User: The target is protein archease, from Tetrapoda.

Target sequence: MKGGSRVSIAAIMAQEEEDVRDYNLTEEQKAIKAKYPPVNRKYEYLDHTADVQLHAWGDTLEEAFEQCAMAMFGYMTDTGTVEPLQTAEVETQGDDLQSLLFHFLDEWLYKFSADEFFIPREVKVLSIDQRNFKLRSIGWGEEFSLSKHPQGTEVKAITYSAMQVYNEEKPEVFVIIDI

Starting minibinder: MPLLMEEVRRALEAGREMTLEEVKAYVRERFPDHEAEDPERFERAARKRLERFHVAKRAYDRAQ

Predicted starting complex, target first:
Amino acid sequence: MKGGSRVSIAAIMAQEEEDVRDYNLTEEQKAIKAKYPPVNRKYEYLDHTADVQLHAWGDTLEEAFEQCAMAMFGYMTDTGTVEPLQTAEVETQGDDLQSLLFHFLDEWLYKFSADEFFIPREVKVLSIDQRNFKLRSIGWGEEFSLSKHPQGTEVKAITYSAMQVYNEEKPEVFVIIDI
Amino acid sequence: MPLLMEEVRRALEAGREMTLEEVKAYVRERFPDHEAEDPERFERAARKRLERFHVAKRAYDRAQ
């Protein structure tokens, strides 16, 4: 199919880099990133006054949720510098999909910022019970340390402001985080 | 240190200790439902955060 116009791989990669944060990494941090296979990112950051809006998607609602968690953590550090040495599990419940998403992100944020200081390289949403609004997830990562992980922006809270959950042909979510 | 609580950074720069109750107040402000939902976990989290403050303070004081 050489006769048609194509978006170049370089243009696709440049677009993806513009949609995520740029961290100034040490050589040691770059070596950690090179040690592990890259993780496919299905999220971006949108401008929203003094806050930031997370936009994440996936082939399933579970993937959109987990990508949203990774967007939140990617704002706070370069998750590629996180080694998958420990696991953490989160079970959450809501009254609808929006509150389920809120509590899911809130519990991961709490585990990071207050409880265990756990930073995931990757989060997997194992299941979403859409009838009872229950969710199980697991993360692979380690304890966060500024001696190892680059400094991003602290996420202070999850908000319901402008929260959107689409569970149609393209599952996707929008969340404003307080920074 | 944006990924440490701003209050922790202010305390370190002022040479001030933080108390468990100050840490709990900070966690309550950010996570208002967690203490009621699981008070034992909240207590453990606050104590872990206080211990990380003490570690940071020792390193900060050594660097002065």
């Amino acid at each position: 199919m050489k006769g048609g116009s194509r978006v170049s791989i370089a243009a696709i990669m440049a677009q993806e880099e513009e949609d995520v944060r740029d961290y100034n990494l040490t050589e040691e941090q770059k070596a950690i990133k090179a040690k592990y296979p890259p993780v496919n990112r299905k999220y971006e950051y949108l401008d929203h006054t003094a806050d930031v809006q997370l936009h994440a998607w996936g082939d399933t609602l579970e993937e959109a949720f987990e990508q949203c968690a990774m967007a939140m953590f990617g704002y706070m550090t370069d998750t590629g510098t996180v080694e998958p040495l420990q696991t953490a599990e989160v079970e959450t419940q809501g009254d609808d999909l929006q509150s389920l998403l809120f509590h899911f992100l809130d519990e991961w944020l709490y585990k990071f910022s207050a409880d265990e200081f756990f930073i995931p390289r990757e989060v997997k949403v194992l299941s979403i019970d859409q009838r009872n609004f229950k969710l199980r997830s697991i993360g692979w990562g380690e304890e966060f340390s500024l001696s190892k992980h680059p400094q991003g922006t602290e996420v202070k809270a999850i908000t319901y402001s402008a929260m959107q959950v689409y569970n149609e042909e393209k599952p996707e979510v929008f969340v404003i985080i307080d920074i | 240190m944006p990924l440490l609580m701003e209050e922790v950074r202010r305390a370190l720069e002022a040479g001030r200790e933080m108390t468990l109750e100050e840490v709990k107040a900070y966690v309550r402000e950010r996570f208002p439902d967690h203490e009621a939902e699981d008070p034992e976990r909240f207590e453990r989290a606050a104590r872990k955060r206080l211990e990380r403050f003490h570690v940071a303070k020792r390193a900060y004081d050594r660097a002065q």

Expert: Every structure and outcome here is a computed prediction, with no measured affinity behind it.

User: The first mutant is R49K+R52D. Binder R49 and R52 both rest on target F117 and hydrogen-bond to the target backbone, at S113 and F144 respectively; R52 also forms a salt bridge with target E143. Which way does predicted binding move?

Expert: Sharply downward, with no reliable pose. Aspartate may be repelled by target E143, but the two mutations can't be judged separately. The starting design remains the running best.

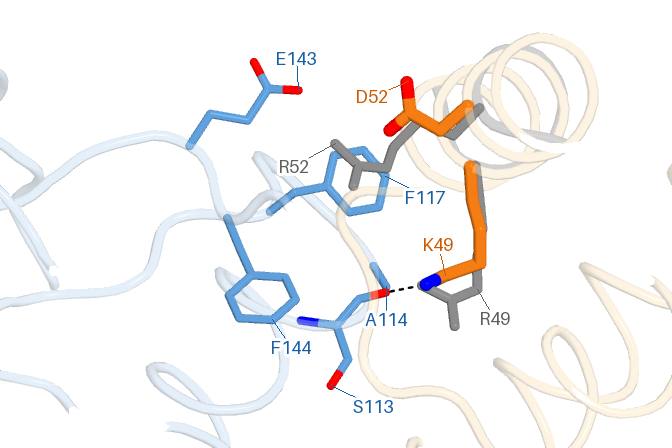
R49K+R52D near target S113, F117, E143 and F144, with old side chains gray, new ones orange and target residues blue. Only one of the repeated predictions is pictured each time, with dashes for its possible hydrogen bonds; some don't hold up in repeat predictions, and the text doesn't count them.

User: What affinity change is expected for P2K+F42Y? Binder P2 only grazes target Q151 and E154, and binder F42 grazes target Y110.

Expert: A decrease, so the pair is dropped. The mutant's placement is uncertain, and such faint original contacts don't explain the loss.

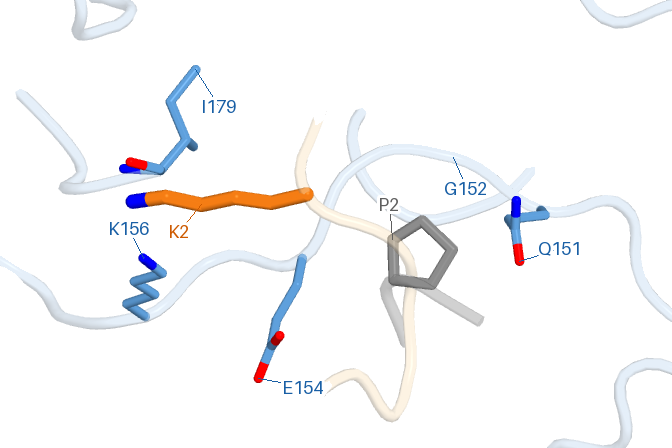
P2K overlaid on the earlier pose, near target Q151, E154 and K156.

User: Does R52I, replacing the arginine beside target F117, E143 and F144, give better predicted affinity than the running best?

Expert: No, far poorer, and arginine stays. No convincing pose emerges. Isoleucine can't make arginine's polar contacts, though the trouble may instead be its branched shape, which is less suited to a helix.

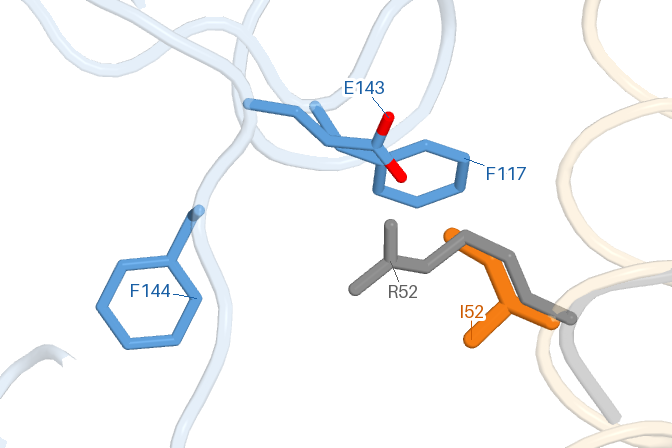
R52I overlaid on the earlier pose, near target F117, E143 and F144.

User: Binder A59, in helix 4, has no consistent contact with the target. Is predicted binding impaired by A59E?

Expert: Not at all; it's enhanced, and this becomes the running best. E59 has no consistent contact in this model either, so the contacts leave the gain unexplained.

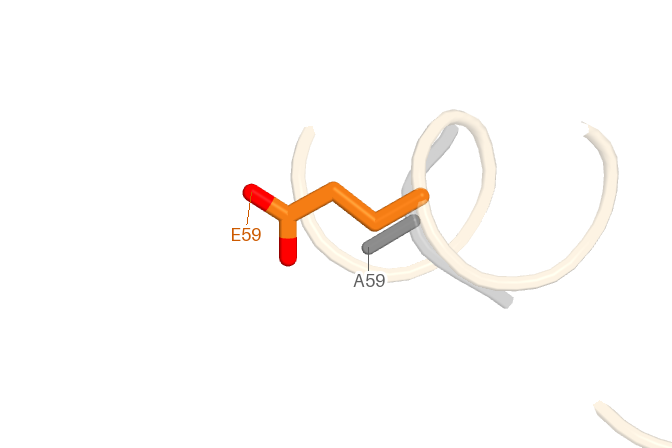
A59E, with the old binder overlaid on the new pose and no target residue near enough to draw.

User: Binder A45, also in helix 4, sits against target Y110, A114 and D115. What happens to modelled binding with A45R?

Expert: It gets much weaker, so alanine stays. There is no dependable pose to inspect, but the helix probably lies too close to the target here to accommodate arginine, even with an acidic partner nearby.

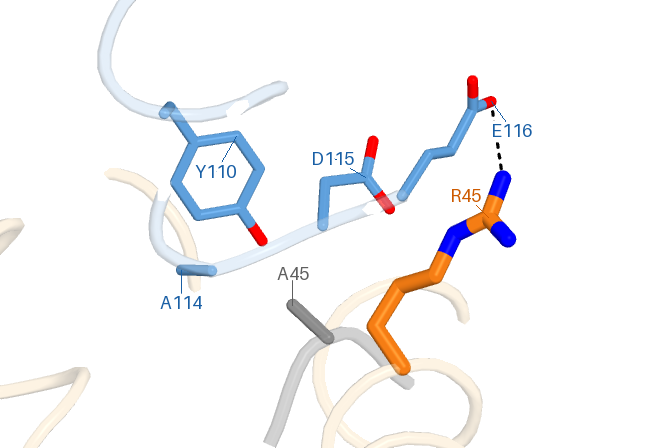
A45R beside target Y110, A114 and D115.

User: Binder M5, in the N-terminal loop, lies against target F144 and L146. In which direction does M5T move predicted binding?

Expert: Upward, making it the running best. The pose shifts and T5 meets target E154. Binder L3 now touches target M76, F112 and F144, while binder L4 leaves M76 and F112, and binder P2 loses a backbone hydrogen bond to E154. The smaller residue may let the loop seat better on this hydrophobic patch.

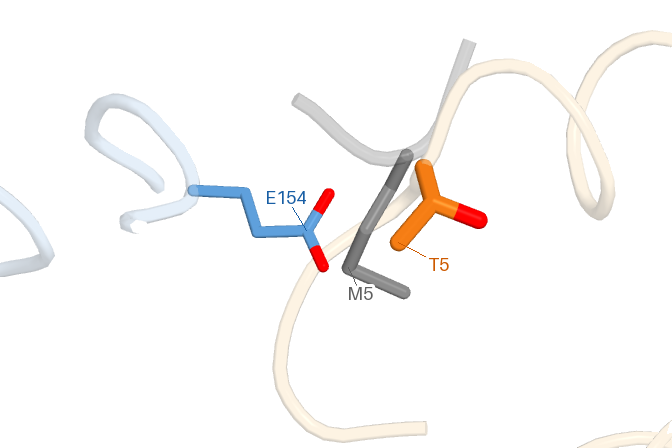
M5T near target E154, with the old binder overlaid on the new pose.

User: What is the expected affinity change for R49N? Binder R49 touches target F117 and hydrogen-bonds to the backbone of target S113.

Expert: An increase, and it is carried forward. N49 still touches F117 but bonds to the backbone of target A114. Binder M1 and P2 now reach S113, M1 through a backbone hydrogen bond, although binder Y26 loses its bond to target E154. The shorter side chain plausibly makes room for the N-terminus.

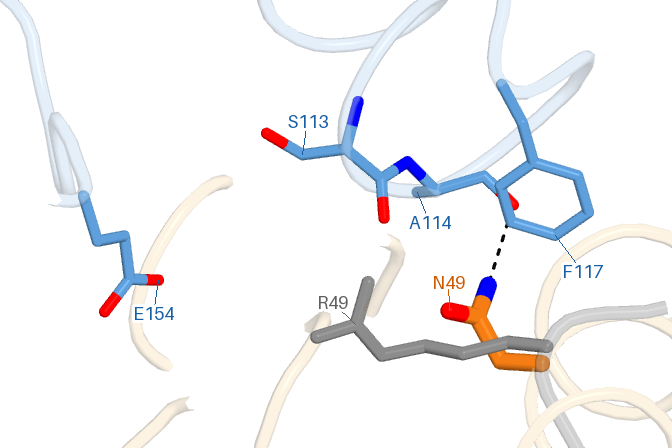
R49N near target S113, A114 and F117.

User: Binder A45 now rests on target A114, and binder A56 just brushes target I9. Does A45G+A56L beat the running best in predicted affinity?

Expert: Yes, and both mutations are kept. G45 only skims target A114 and D115, while L56 settles against I9. Binder K48 gains a salt bridge with target E143 and a hydrogen bond to the backbone of target E116. Binder Y26 regains its bond, and N49 loses its own. Closer approach at 45 and hydrophobic contact at 56 could each help, but neither is isolated.

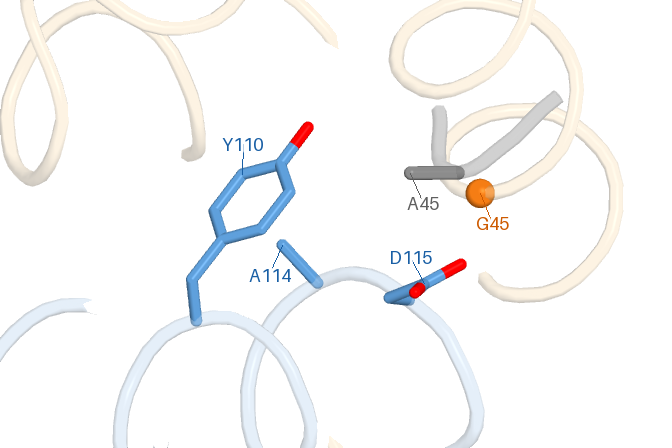
A45G near target Y110, A114 and D115.

User: Binder F31 covers target D106, L109, Y110, S113 and A114, and binder L56 touches target I9. Does F31I+L56V impair predicted binding?

Expert: Yes, severely, so neither is kept. V56 still reaches I9, but I31 retains only Y110, and binder K48 loses its polar contacts. Isoleucine probably can't cover the target helix as a broad ring does, though L56V may contribute.

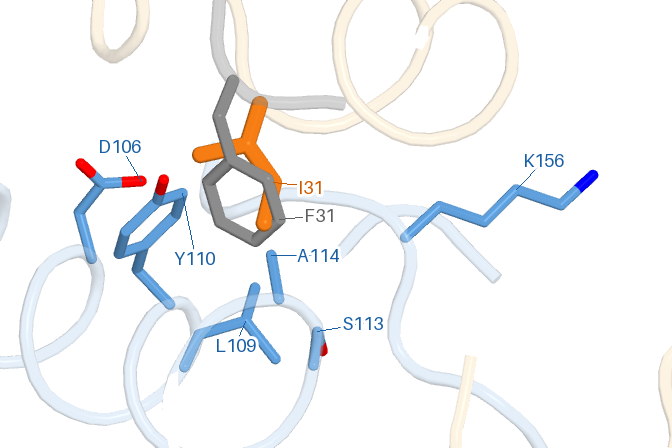
F31I near target D106, L109, Y110, S113 and A114.

User: Binder E59 by now forms a salt bridge with target K2 and touches target I9. What happens to modelled binding with E59L?

Expert: It gets weaker, and glutamate stays. L59 finds no lasting contact, and binder E13 comes away from target M13. Leucine can't pair with the lysine's charge, which may account for the decline.

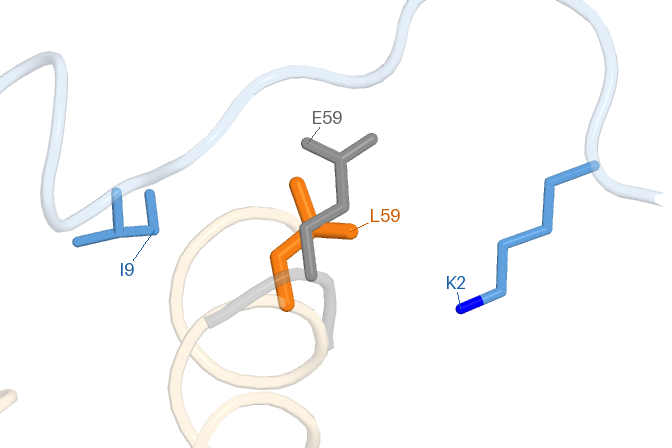
E59L near target K2 and I9.

User: Binder P2 now nestles against target F112, S113, F117 and F144, and binder E59 still meets target K2 and I9. Which way does P2I+E59D shift predicted binding?

Expert: Steeply downward; the running best stands. I2 merely grazes S113, and D59 has no consistent partner. Binder M1 moves onto F112 and F117, while binder L3 leaves its hydrophobic patch. Proline may hold the loop in shape, and aspartate may be too short to reach K2; either could matter.

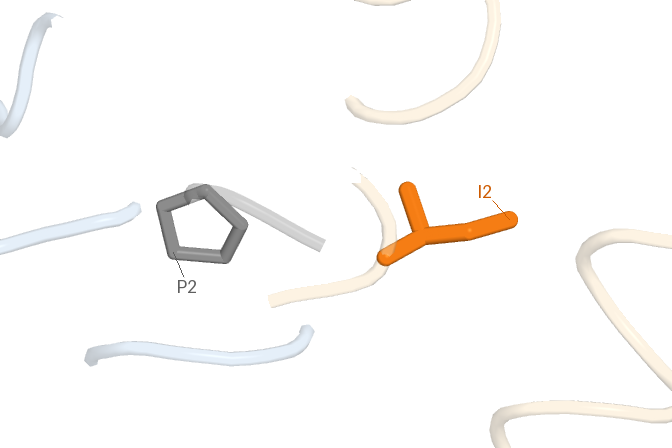
P2I, with the old binder overlaid on the new pose and no target residue near enough to draw.

User: What affinity change is expected for R52A? Binder R52 still contacts target F117, E143 and the backbone of F144.

Expert: None to speak of, so the running best keeps R52. A52 retains only F117. Binder E59 gains a salt bridge with target R6, and binder K48 swaps its hydrogen bond to target E116 for simple contact. Arginine's polar contacts thus look dispensable here. R52I may have suffered from its shape, or from being tried in an earlier design.

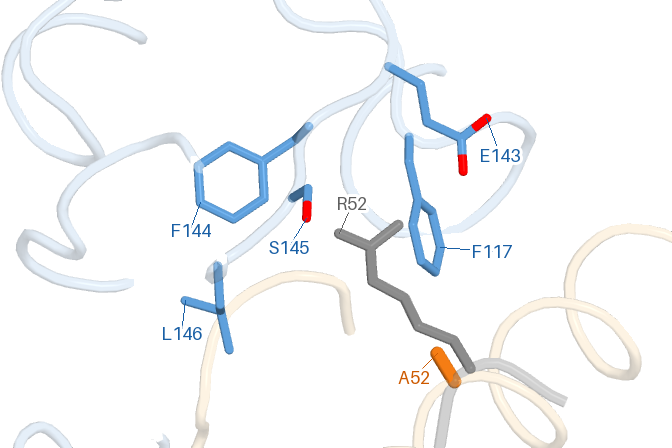
R52A near target F117, E143 and F144.

User: Binder Y26 hydrogen-bonds to target E154. Binder R41 forms salt bridges with target E107 and D115 and lies on Y110, close to the like-charged K111. Does Y26H+R41Q offer better predicted affinity than the running best?

Expert: No, far poorer, and both are discarded. H26 has no lasting contact. Q41 keeps Y110 and hydrogen-bonds to D115, but the salt bridges are gone. Binder R30 gains a bond to the backbone of target V155, while binder L4 and R9 slip off target M13. Lost reach at 26 and lost charge at 41 are both plausible causes.

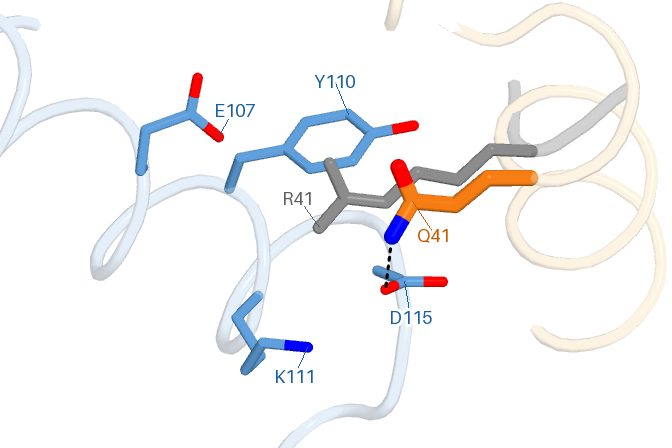
R41Q near target E107, Y110, K111 and D115.

User: Binder L3 touches target M76, F112, F144, Q151 and E154, while binder R62 has no regular partner. Is predicted binding impaired by L3P+R62A?

Expert: Yes, impaired, so the pair is left out. P3 instead meets target L146 and bonds to Q151 through its backbone, A62 stays clear of the target, and binder P2 and L4 lose some packing. Removing leucine from the hydrophobic patch is the likelier cause, though it isn't tested alone.

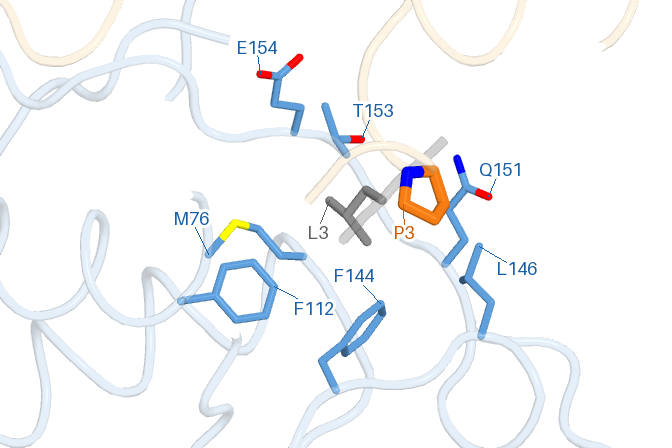
L3P near target M76, F112, F144, L146 and Q151.

User: Binder L4 lies against target I12, M13 and L146, and its backbone hydrogen-bonds to target Q151. What happens to modelled binding with L4R?

Expert: It weakens greatly, and leucine stays. R4 touches only Q151, and binder L3 loses target M76, F112 and F144. A charged side chain probably suits this greasy surface poorly and unsettles its neighbor.

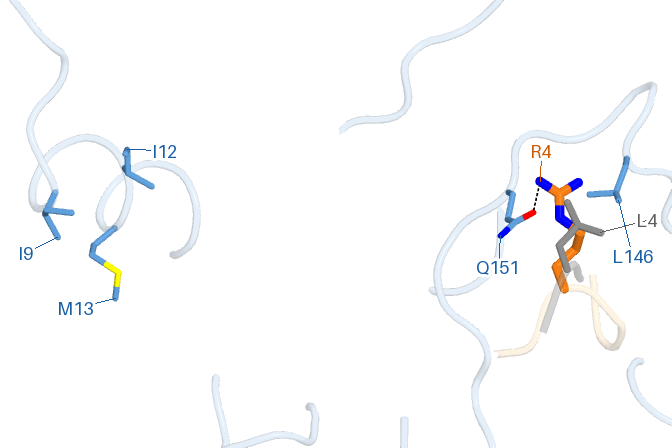
L4R near target I12, M13, L146 and Q151.

User: For L4T, replacing that same leucine against target I12, M13 and L146, which way does predicted binding go?

Expert: Far downward, so leucine is retained. T4 meets target E154 instead. Binder M1 loses its backbone bond to target S113, and binder P2 leaves target F112 and F144. New contacts, including binder T5 with target Q151, don't compensate. Together with L4R, this suggests that position 4 needs a sizable hydrophobic side chain.

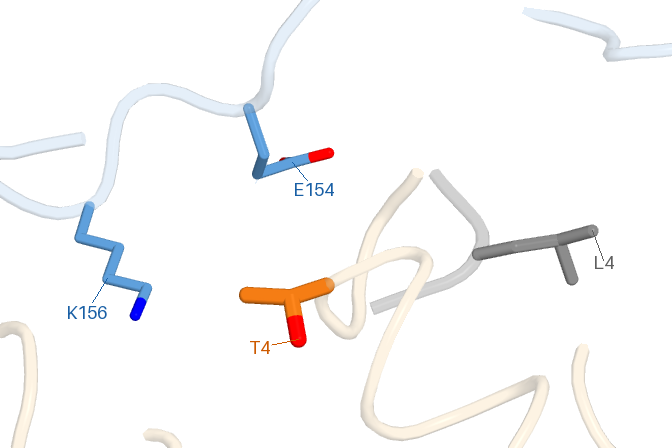
L4T near target E154 and K156, with the old binder overlaid on the new pose.

User: Which design is best overall, and what does this target want from a binder?

Expert: The best is M5T+A45G+R49N+A56L+A59E, with a confidently modelled interface and far better predicted binding than the start.

Its sequence: MPLLTEEVRRALEAGREMTLEEVKAYVRERFPDHEAEDPERFERGARKNLERFHVLKREYDRAQ

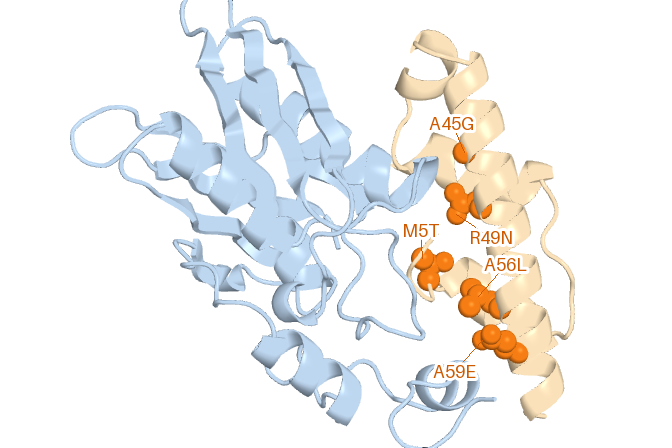
The final complex, with the target pale blue, the binder pale orange and side chains that differ from the start as orange spheres.

The predictions favor a snugly seated N-terminal loop: binder P2 and L3 on the patch around target F112 and F144, hydrophobic L4 against target I12, M13 and L146, and a small threonine at 5. They also favor a short polar side chain at binder 49, little bulk at 45, and glutamate at 59 near target K2.

On the evidence of paired mutations only, they favor aromatic binder F31 over target L109 and Y110, Y26 reaching target E154, positive R41 beside target E107 and D115, and L56 against target I9. Binder 52 tolerates alanine despite arginine's many contacts. The changes to avoid, as modelled, are arginine or threonine at 4, arginine at 45, isoleucine at 52 and leucine at 59.